Sequence changes in an antibody Fv modelled against a YbjN domain-containing protein

The starting design was an antibody Fv that sat across helices, loops and strands of a YbjN domain-containing protein from Bacteroidota. All structures and effects on binding described here were computed rather than measured.

Target (possibly a single domain of the protein): MYEEIISRVEATLKTLGIEPSEAKTGEGQYNINKDEKTEVLVDVWSENDRTFFQVMSPVTKINDDTRIEVLKMLLEENHGMVEAAFTLIQGQIFVKETIECSAFFNQERAISVITRIAFYSETYMTKWNNV

Starting design: VH: QVQLQQSGAELVKPGASVKLSCKASGYNFTRYILYWVKQRPGQGLEWIGEINPSDGETNFNEKFKSKATLTVDKSSSTAYMQLSSLTSEDSAVYYCTRYSFTAYWGQGTLVTVSA VL: DIQMTQSPASLSVSVGETVTITCRASENINDALAWYQQKQGKSPQLLVYAASYLADGVPSRFSGSGSGTQYSLKINSLQSEDFGSYYCQHYDEEGWTFGGGTKLEIK

Backbone model:
């Protein structure tokens, strides 16, 4: 399963115009930058015979001076996003989607997730950098 | 900052060959696939094929498989397209482009095939 | 081979009007579709990717929609800089297919 999913993900990157070996940052890990400011991180891993496909993109940083209203707005925006959500890791806000892969995981699904995360990251990076 | 600079216009005779260039700058050349597109005067866009600069692997529109040859020179970050056995049907503007969420296009190279 | 049928081939409209351009695929293309604008004498520019996502810097008066075999590009409140040609494009592991194009002219 894992090796089949890696093969499909790498074929997806090629369809998106990206050479997988140049984007690879580790086992099952790829950085497929949309541009200089929009970083898109792809991760494939297996645990307990289950294989997962995750796409995430950093949006903005928060700190102790960040107003509570900004955090509330981030949580409210989660309601409006399709299949994706904001998450917080060590002060960094990401938009993220994770799916468990089946035998039916295909390029269309992978393209959809990658495209959605790239778009949401760009949209909210601009919006929140001005708050 | 990403730029695809194409070679200048070509005036060539039927039956000859021509080699067009596309010099990339502002990004890691081997990370992205390059695509070639044809546009005849007053007509639409037509995909010729693509090349992966990392390994030189190509994929072609069947219509162009015997017409076009794609190569790269990694050391100069330059892609090339050779068009062979030119006819008046090959008179067109030829674009190179890099597509991955964002599209970057060369300025185009006009090829005119004239007796 | 996937075929892309774009309509209309040309359209004459006035500034401020709303325009819709359509693309029909010969089979389900699962939103793997882009829209391009090309002004006279210039290279194409990406407007929409994955059927409905606006490319960076594209004005919000542009929108893409559709699914399956039928897709549309809509231009609300048309501006003078919007005149030119428009192309849809499908992409998959076998390559690219362009629609025949739509020439948008000032009335």
């Amino acid at each position: 399963m894992y090796e089949e999913i890696i093969s499909r993900v790498e074929a997806t990157l090629k369809t998106l115009g990206i050479e997988p070996s140049e984007a690879k940052t580790g086992e099952g890990q790829y950085n497929i930058n949309k541009d200089e400011k929009t970083e898109v991180l792809v991760d494939v891993w297996s645990e307990n015979d289950r294989t997962f496909f995750q796409v995430m993109s950093p949006v903005t940083k928060i700190n102790d001076d960040t107003r509570i209203e900004v955090l509330k707005m981030l949580l409210e925006e989660n309601h409006g996003m399709v299949e994706a959500a904001f998450t917080l890791i060590q002060g960094q806000i990401f938009v993220k989607e994770t799916i468990e892969c089946s035998a039916f995981f295909n390029q269309e699904r992978a393209i959809s997730v990658i495209t959605r995360i790239a778009f949401y990251s760009e949209t909210y990076m601009t919006k929140w950098n001005n708050v | 900052q990403v730029q695809l600079q194409q070679s200048g216009a070509e005036l060539v005779k039927p039956g000859a060959s021509v080699k067009l260039s596309c010099k990339a700058s502002g990004y890691n050349f081997t990370r992205y696939i390059l695509y070639w597109v044809k546009q005849r005067p007053g007509q639409g866009l037509e995909w010729i094929g693509e090349i992966n600069p990392s390994d030189g692997e190509t994929n072609f529109n069947e219509k162009f498989k015997s017409k076009a040859t794609l190569t790269v020179d990694k050391s100069s970050s330059t892609a090339y397209m050779q068009l062979s056995s030119l006819t008046s049907e090959d008179s067109a503007v030829y674009y190179c482009t890099r597509y991955s969420f964002t599209a970057y296009w060369g300025q185009g190279t006009l090829v005119t095939v004239s007796a | 081979d996937i075929q892309m049928t774009q309509s209309p081939a040309s359209l004459s409209v006035s500034v401020g009007e709303t325009v819709t351009i359509t693309c029909r695929a010969s089979e389900n293309i699962n939103d793997a579709l882009a829209w391009y604008q090309q002004k006279q004498g210039k290279s194409p520019q990406l407007l929409v990717y994955a059927a409905s996502y606006l490319a960076d810097g594209v004005p919000s008066r542009f929108s893409g929609s559709g699914s399956g075999t039928q897709y549309s590009l809509k231009i609300n409140s048309l501006q003078s800089e919007d005149f030119g040609s428009y192309y849809c494009q499908h992409y998959d592991e076998e390559g690219w297919t362009f629609g025949g194009g739509t020439k948008l002219e000032i009335k």

Residues are numbered sequentially along each chain. The heavy-chain CDR-H1 ran along the target loop G17–E19, with backbone hydrogen bonds from heavy-chain I33 to target G17 and from heavy-chain R31 to target E19. Heavy-chain F101, in CDR-H3, rested among target I32, K34, I114 and A118. Light-chain Y49, A50 and Y53 covered the target helix around T115. Two acidic residues faced like charges: heavy-chain D55 lay near target E19, and light-chain D56 near target D35 and E122. Each step was applied to the parent, meaning the best design up to that point.

Step 1. For heavy-chain S54I with light-chain Y53K, the predicted outcome was a loss of engagement. In CDR-H2, heavy-chain I54 kept contact with target E19 and reached E22. In CDR-L2, light-chain Y53 had lain against target T115, R116 and F119, whereas lysine retained only F119. A flexible, charged side chain probably covered this helix less well than a ring, although the two changes were not separated. A new salt bridge between heavy-chain R98 and target E36 did not compensate, and the parent was kept.

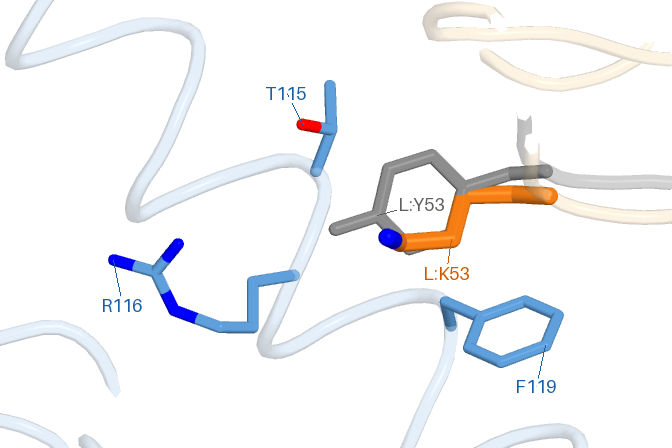
Light-chain Y53K beside target T115, R116 and F119, with the old side chain in gray, the new one in orange and target residues in blue. Here and below, any dashes link polar atoms that lie close in one sampled model; the text follows the consensus of the predictions, so the two can differ.

Step 2. The variant with heavy-chain R31S/T102G and light-chain Y53F/E93D was predicted to engage the target far less strongly than the parent. It could not be placed reliably, so its contacts were unknown. In the parent, heavy-chain R31 had hydrogen-bonded to the backbone of target E22 and N31, and light-chain Y53 had covered the T115 helix. Heavy-chain T102 and light-chain E93 had only grazed the target. No single change could be blamed, and all were dropped.

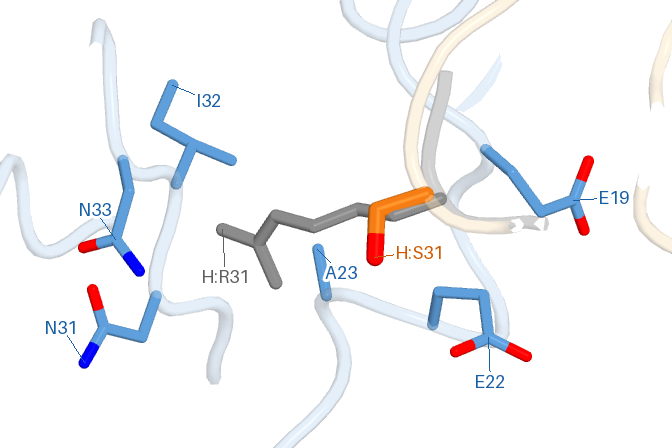
Heavy-chain R31S with target E19, E22, A23, N31, I32 and N33.

Step 3. Following heavy-chain S100P/F101Y, the modelled complex was far less stable, and its arrangement was uncertain. These CDR-H3 residues had contacted target I18 and the largely nonpolar patch around target I32 and I114, respectively. Proline restricts the backbone and removes its amide hydrogen, while tyrosine brings a hydroxyl that is costly to bury. Either could have disturbed the fit, and the parent was retained.

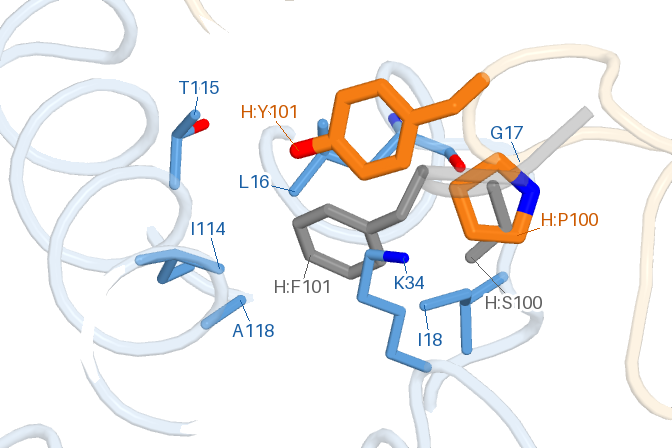
Heavy-chain S100P/F101Y, laid onto the parent's pose, with target L16, G17, I18, K34, I114, T115 and A118.

Step 4. As for heavy-chain Y99L with light-chain D56N, the binder was predicted to bind about as well as before. Heavy-chain L99 skimmed target L16 and G17, as tyrosine had. Light-chain N56 replaced a like-charge approach with a hydrogen bond to target E122, and CDR-H1 gained contacts with target D35. However, heavy-chain N28 lost its hydrogen bond to target E22, and heavy-chain F101 left target K34. Gains and losses may have cancelled, and the parent stood.

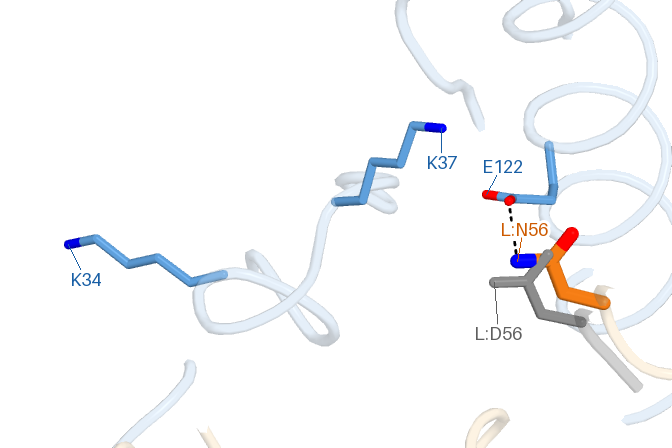
Light-chain D56N with target K34, K37 and E122.

Step 5. Heavy-chain R31S with light-chain Y91F was computed to be highly unfavorable for binding. No dependable placement emerged. Serine could not have matched the reach of heavy-chain R31 toward target E22, A23 and N31, while light-chain Y91, in CDR-L3, had made only marginal contact with target T15. R31S was shared with step 2, but neither step tested it alone. Both changes were discarded.

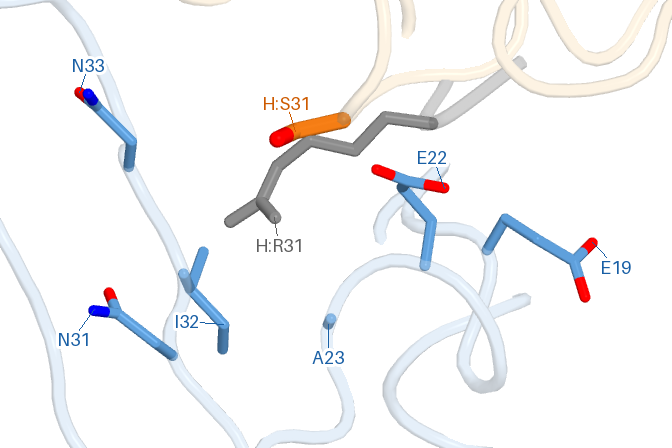
Heavy-chain R31S shown against target E19, E22, A23, N31, I32 and N33.

Step 6. The predicted outcome of heavy-chain Y32W/N52L/T102P with light-chain Y53M was a large loss. The model did not settle on a position for this variant. Tryptophan added bulk where heavy-chain Y32 had met target I18, and leucine could not reproduce the hydrogen bond from heavy-chain N52 to target E19. Proline constrained CDR-H3, and methionine removed the ring facing target T115. Any of these might have contributed, and none was kept.

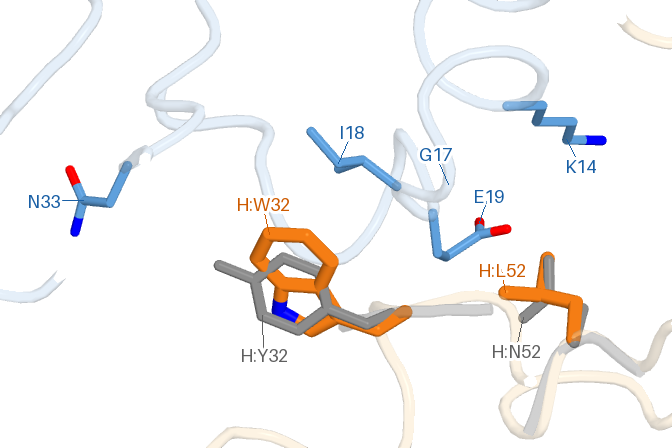
Heavy-chain Y32W/N52L, laid onto the parent's pose, with target K14, G17, I18, E19 and N33.

Step 7. The variant with heavy-chain N52S and light-chain Y53F engaged the target more strongly than the parent in the model. Heavy-chain S52 preserved the hydrogen bond to target E19 with a shorter side chain. Light-chain F53 stayed against target T115 and F119 but left R116. Elsewhere, heavy-chain N28 lost its bond to target E22, and heavy-chain I33 its contact with target K14. The contacts therefore did not explain the gain, although both changes conserved the essential chemistry of their positions. This variant became the parent.

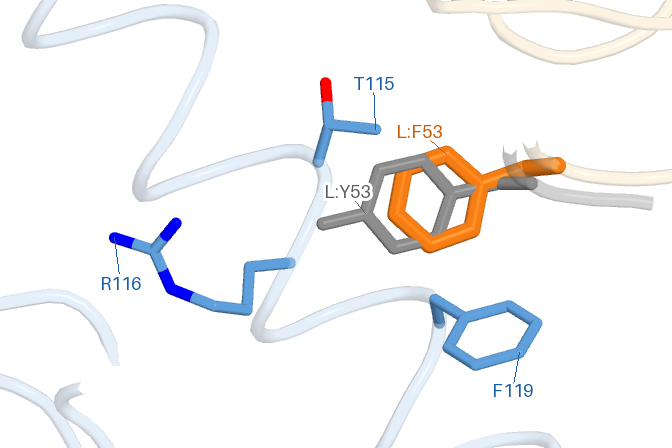
Light-chain Y53F with target T115, R116 and F119.

Step 8. Following heavy-chain T30N/F101G, the complex was predicted to be less stable. Heavy-chain N30 still touched target E22 but lacked threonine's hydrogen bond. Glycine removed the ring that had rested against target K34 and I114, and neighboring heavy-chain S100 lost a hydrogen bond to the backbone of target L16. New polar contacts, including a salt bridge from light-chain D56 to target K37, did not make up the difference. The vacated nonpolar patch was a plausible cause, though not an isolated one, and the parent was kept.

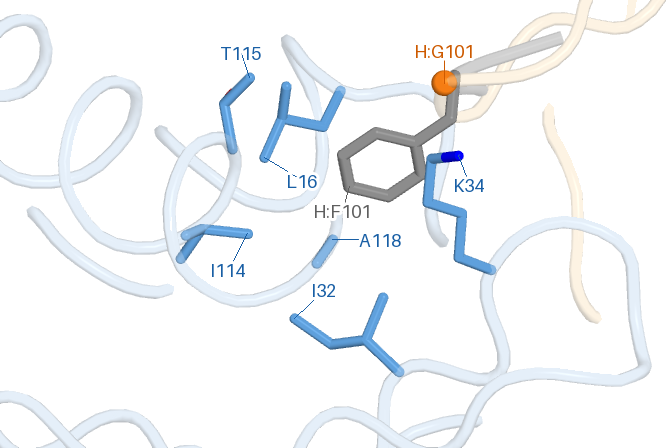
Heavy-chain F101G with target L16, I32, K34, I114, T115 and A118.

Step 9. With heavy-chain I33F/Y99F, the binder was predicted to bind better. Heavy-chain I33 had contacted only target G17 in this parent. Phenylalanine kept the backbone hydrogen bond there and spread across target K14, G17 and I18, while heavy-chain F99 remained peripheral. Light-chain Y91 and E93 gained contacts with target T15, although light-chain A50 left target T115 and light-chain D31 approached the like-charged target E108. A broad ring probably suited the exposed backbone around G17, which has no side chain. Both changes were carried forward.

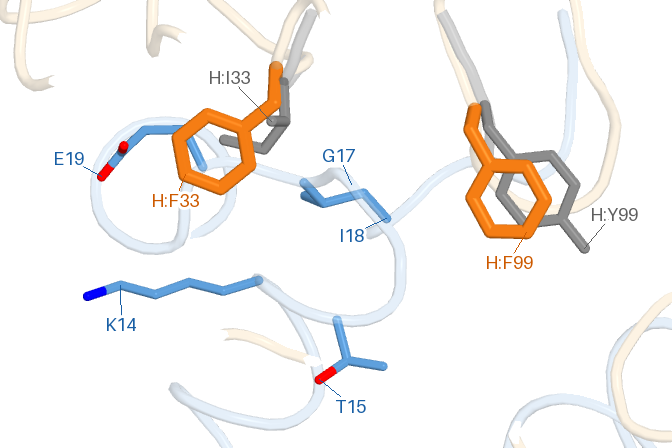
Heavy-chain I33F/Y99F with target K14, T15, G17, I18 and E19.

Step 10. Heavy-chain R31S/D55S with light-chain N30E/D31G was computed to be favorable for binding. Heavy-chain S31 gave up arginine's side-chain contacts but kept the backbone hydrogen bond to target E19. D55S and D31G removed carboxylates near target E19 and E108, respectively, and the new light-chain E30 only brushed the E108 region. Heavy-chain Y27 and R98 gained contacts with target E36, the latter a salt bridge, while light-chain F53 left target F119. Relief of repulsion may have helped, but no change could be credited alone. Arginine 31 was evidently dispensable in this setting, despite steps 2 and 5. This variant became the parent.

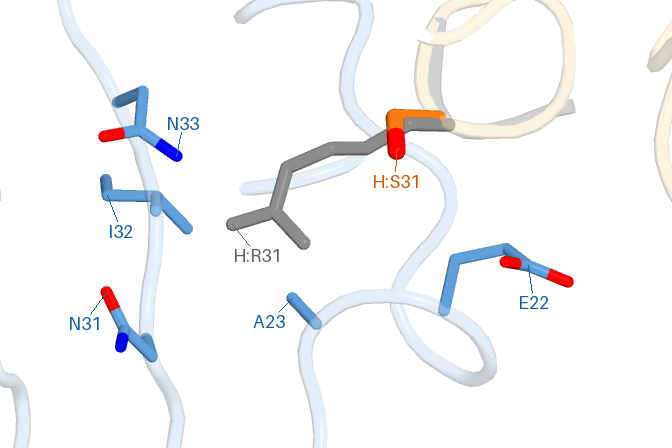
Heavy-chain R31S with target E22, A23, N31, I32 and N33.

Step 11. For heavy-chain Y35N/R98P with light-chain F53H/D56E, the predicted outcome was a large loss. The variant's position on the target was unresolved. Proline could not maintain the salt bridge from heavy-chain R98 to target E36, and may have distorted the base of CDR-H3. Histidine put a more polar ring by target T115, and glutamate retained the negative charge near target D35 and E122. Heavy-chain Y35 had been at the edge of the interface. These effects could not be disentangled, and the parent stood.

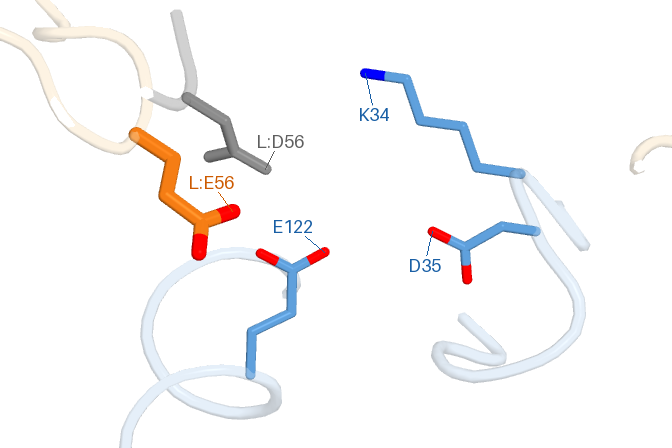
Light-chain D56E with target K34, D35 and E122.

Step 12. The variant with heavy-chain F101Y/Y104V and light-chain G31D/Y91L was predicted to engage the target far less strongly. Heavy-chain Y101 kept target K34 and I114 and reached T115, but lost L16 and I32. The hydrogen bond from heavy-chain S100 to target L16 also disappeared. Light-chain L91 scarcely reached target T15, and neither heavy-chain V104 nor light-chain D31 made lasting contact. As in step 3, a hydroxyl at heavy-chain position 101 may have fitted poorly, though other changes accompanied it both times. The variant was dropped.

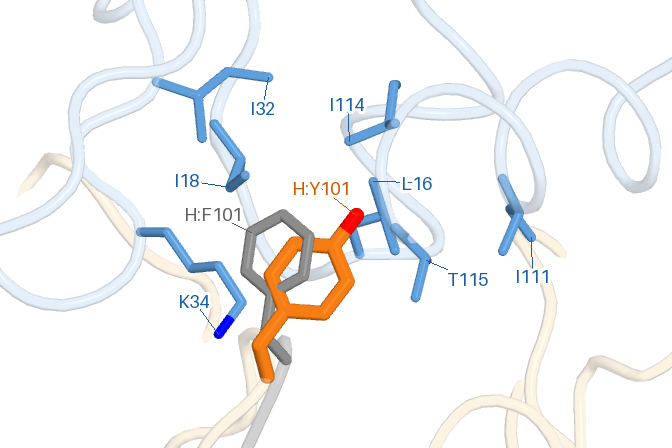
Heavy-chain F101Y with target L16, I18, I32, K34, I111, I114 and T115.

Step 13. Following heavy-chain Y35S with light-chain E30L, the modelled complex was about equally stable. Heavy-chain S35 lost tyrosine's faint contact with target K14 and G17, whereas light-chain L30 settled against target E108. Heavy-chain S55 gained a hydrogen bond to target E19. Heavy-chain E57 formed a salt bridge with target K14 but also neared the like-charged E19, which heavy-chain F33 no longer touched. These exchanges appeared to balance, and the parent was retained.

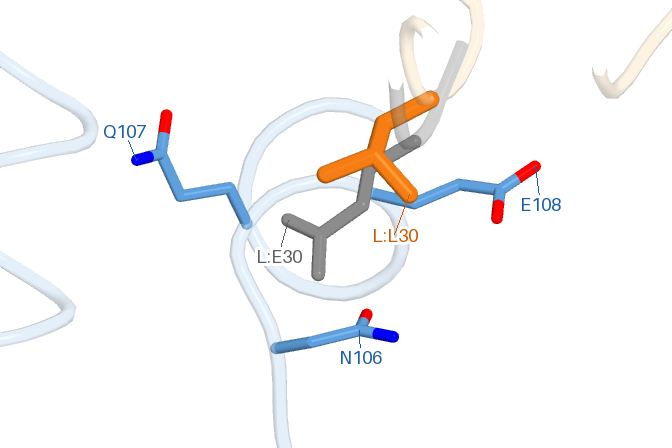
Light-chain E30L with target N106, Q107 and E108.

Step 14. As for heavy-chain F33Y with light-chain F53Y, predicted binding stayed about as before. Heavy-chain Y33 kept phenylalanine's contacts with target K14, G17, I18 and E19 and added a hydrogen bond to E19. Light-chain Y53 met target T115 just as phenylalanine had. The rings seemed to matter more than the hydroxyls, perhaps because a new hydrogen bond largely replaces one with water. The parent was unchanged.

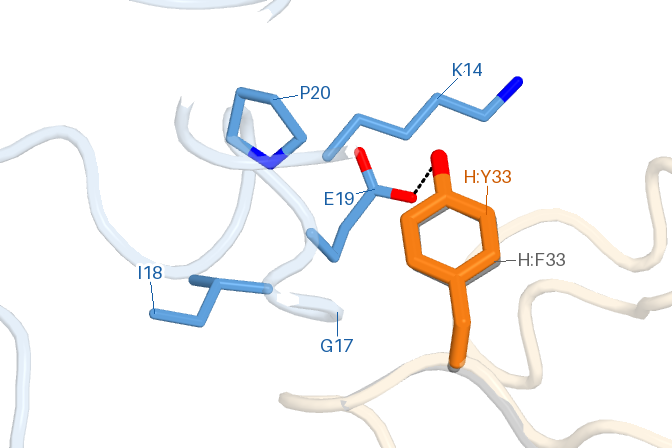
Heavy-chain F33Y with target K14, G17, I18, E19 and P20.

Step 15. Heavy-chain Y27R/T102D was computed to be unfavorable for binding. Heavy-chain Y27 had lain against target E36, but arginine made no persistent contact despite its complementary charge. Heavy-chain D102 likewise lost threonine's slight contact with target D35, and the salt bridge from heavy-chain R98 to target E36 broke. The ring may have helped position E36, or the added carboxylate may have repelled this acidic loop. Neither change was kept.

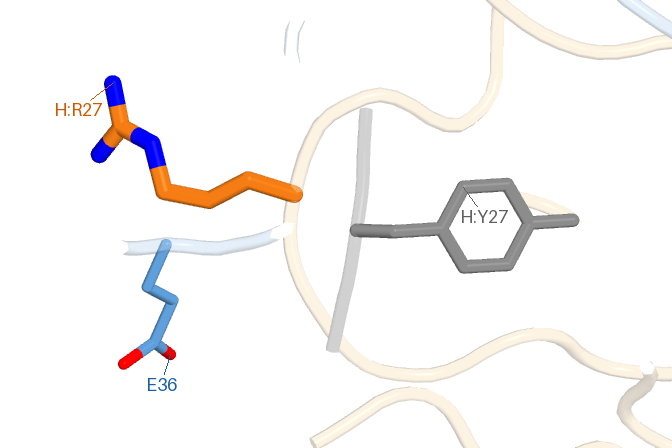
Heavy-chain Y27R with target E36.

The best design overall came from step 10 and carried heavy-chain R31S/I33F/N52S/D55S/Y99F and light-chain N30E/D31G/Y53F. It was predicted to bind far better than the starting design, and its interface was modelled with confidence.

Final design: VH: QVQLQQSGAELVKPGASVKLSCKASGYNFTSYFLYWVKQRPGQGLEWIGEISPSSGETNFNEKFKSKATLTVDKSSSTAYMQLSSLTSEDSAVYYCTRFSFTAYWGQGTLVTVSA VL: DIQMTQSPASLSVSVGETVTITCRASENIEGALAWYQQKQGKSPQLLVYAASFLADGVPSRFSGSGSGTQYSLKINSLQSEDFGSYYCQHYDEEGWTFGGGTKLEIK

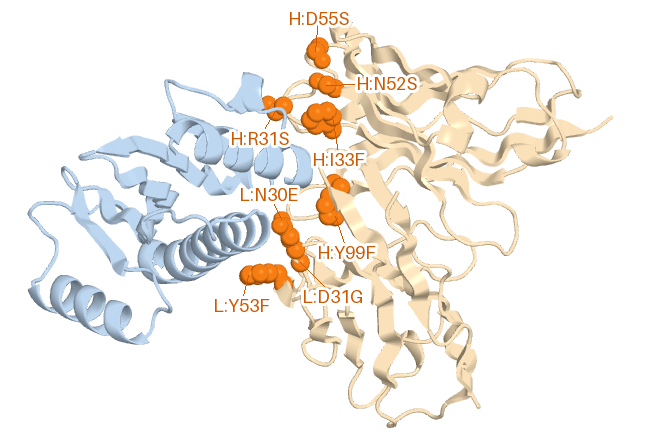
The whole final complex, with the target in pale blue, the binder in pale orange and side chains that differ from the start as orange spheres.

The predictions favored a binder that paired its CDR-H1 backbone with target G17 and E19 and covered the neighboring surfaces with aromatic rings. These were phenylalanine or tyrosine at heavy-chain 33 over that loop, phenylalanine at heavy-chain 101 against target L16, I32, K34 and I114, and phenylalanine or tyrosine at light-chain 53 on target T115. Heavy-chain Y32 and light-chain Y91 added rings at target I18 and T15. Small hydroxyl side chains at heavy-chain 30, 52 and 54 suited target E19 and E22, while heavy-chain Y27 and R98 held target E36.

The predictions disfavored variants with proline in CDR-H3, glycine or tyrosine at heavy-chain 101, or loss of the contacts with target E36. Removing carboxylates near target E19 and E108 accompanied a gain, but neutralizing light-chain D56 did not, so like charges were not uniformly costly. Because every step combined changes, these preferences remained inferences about individual positions.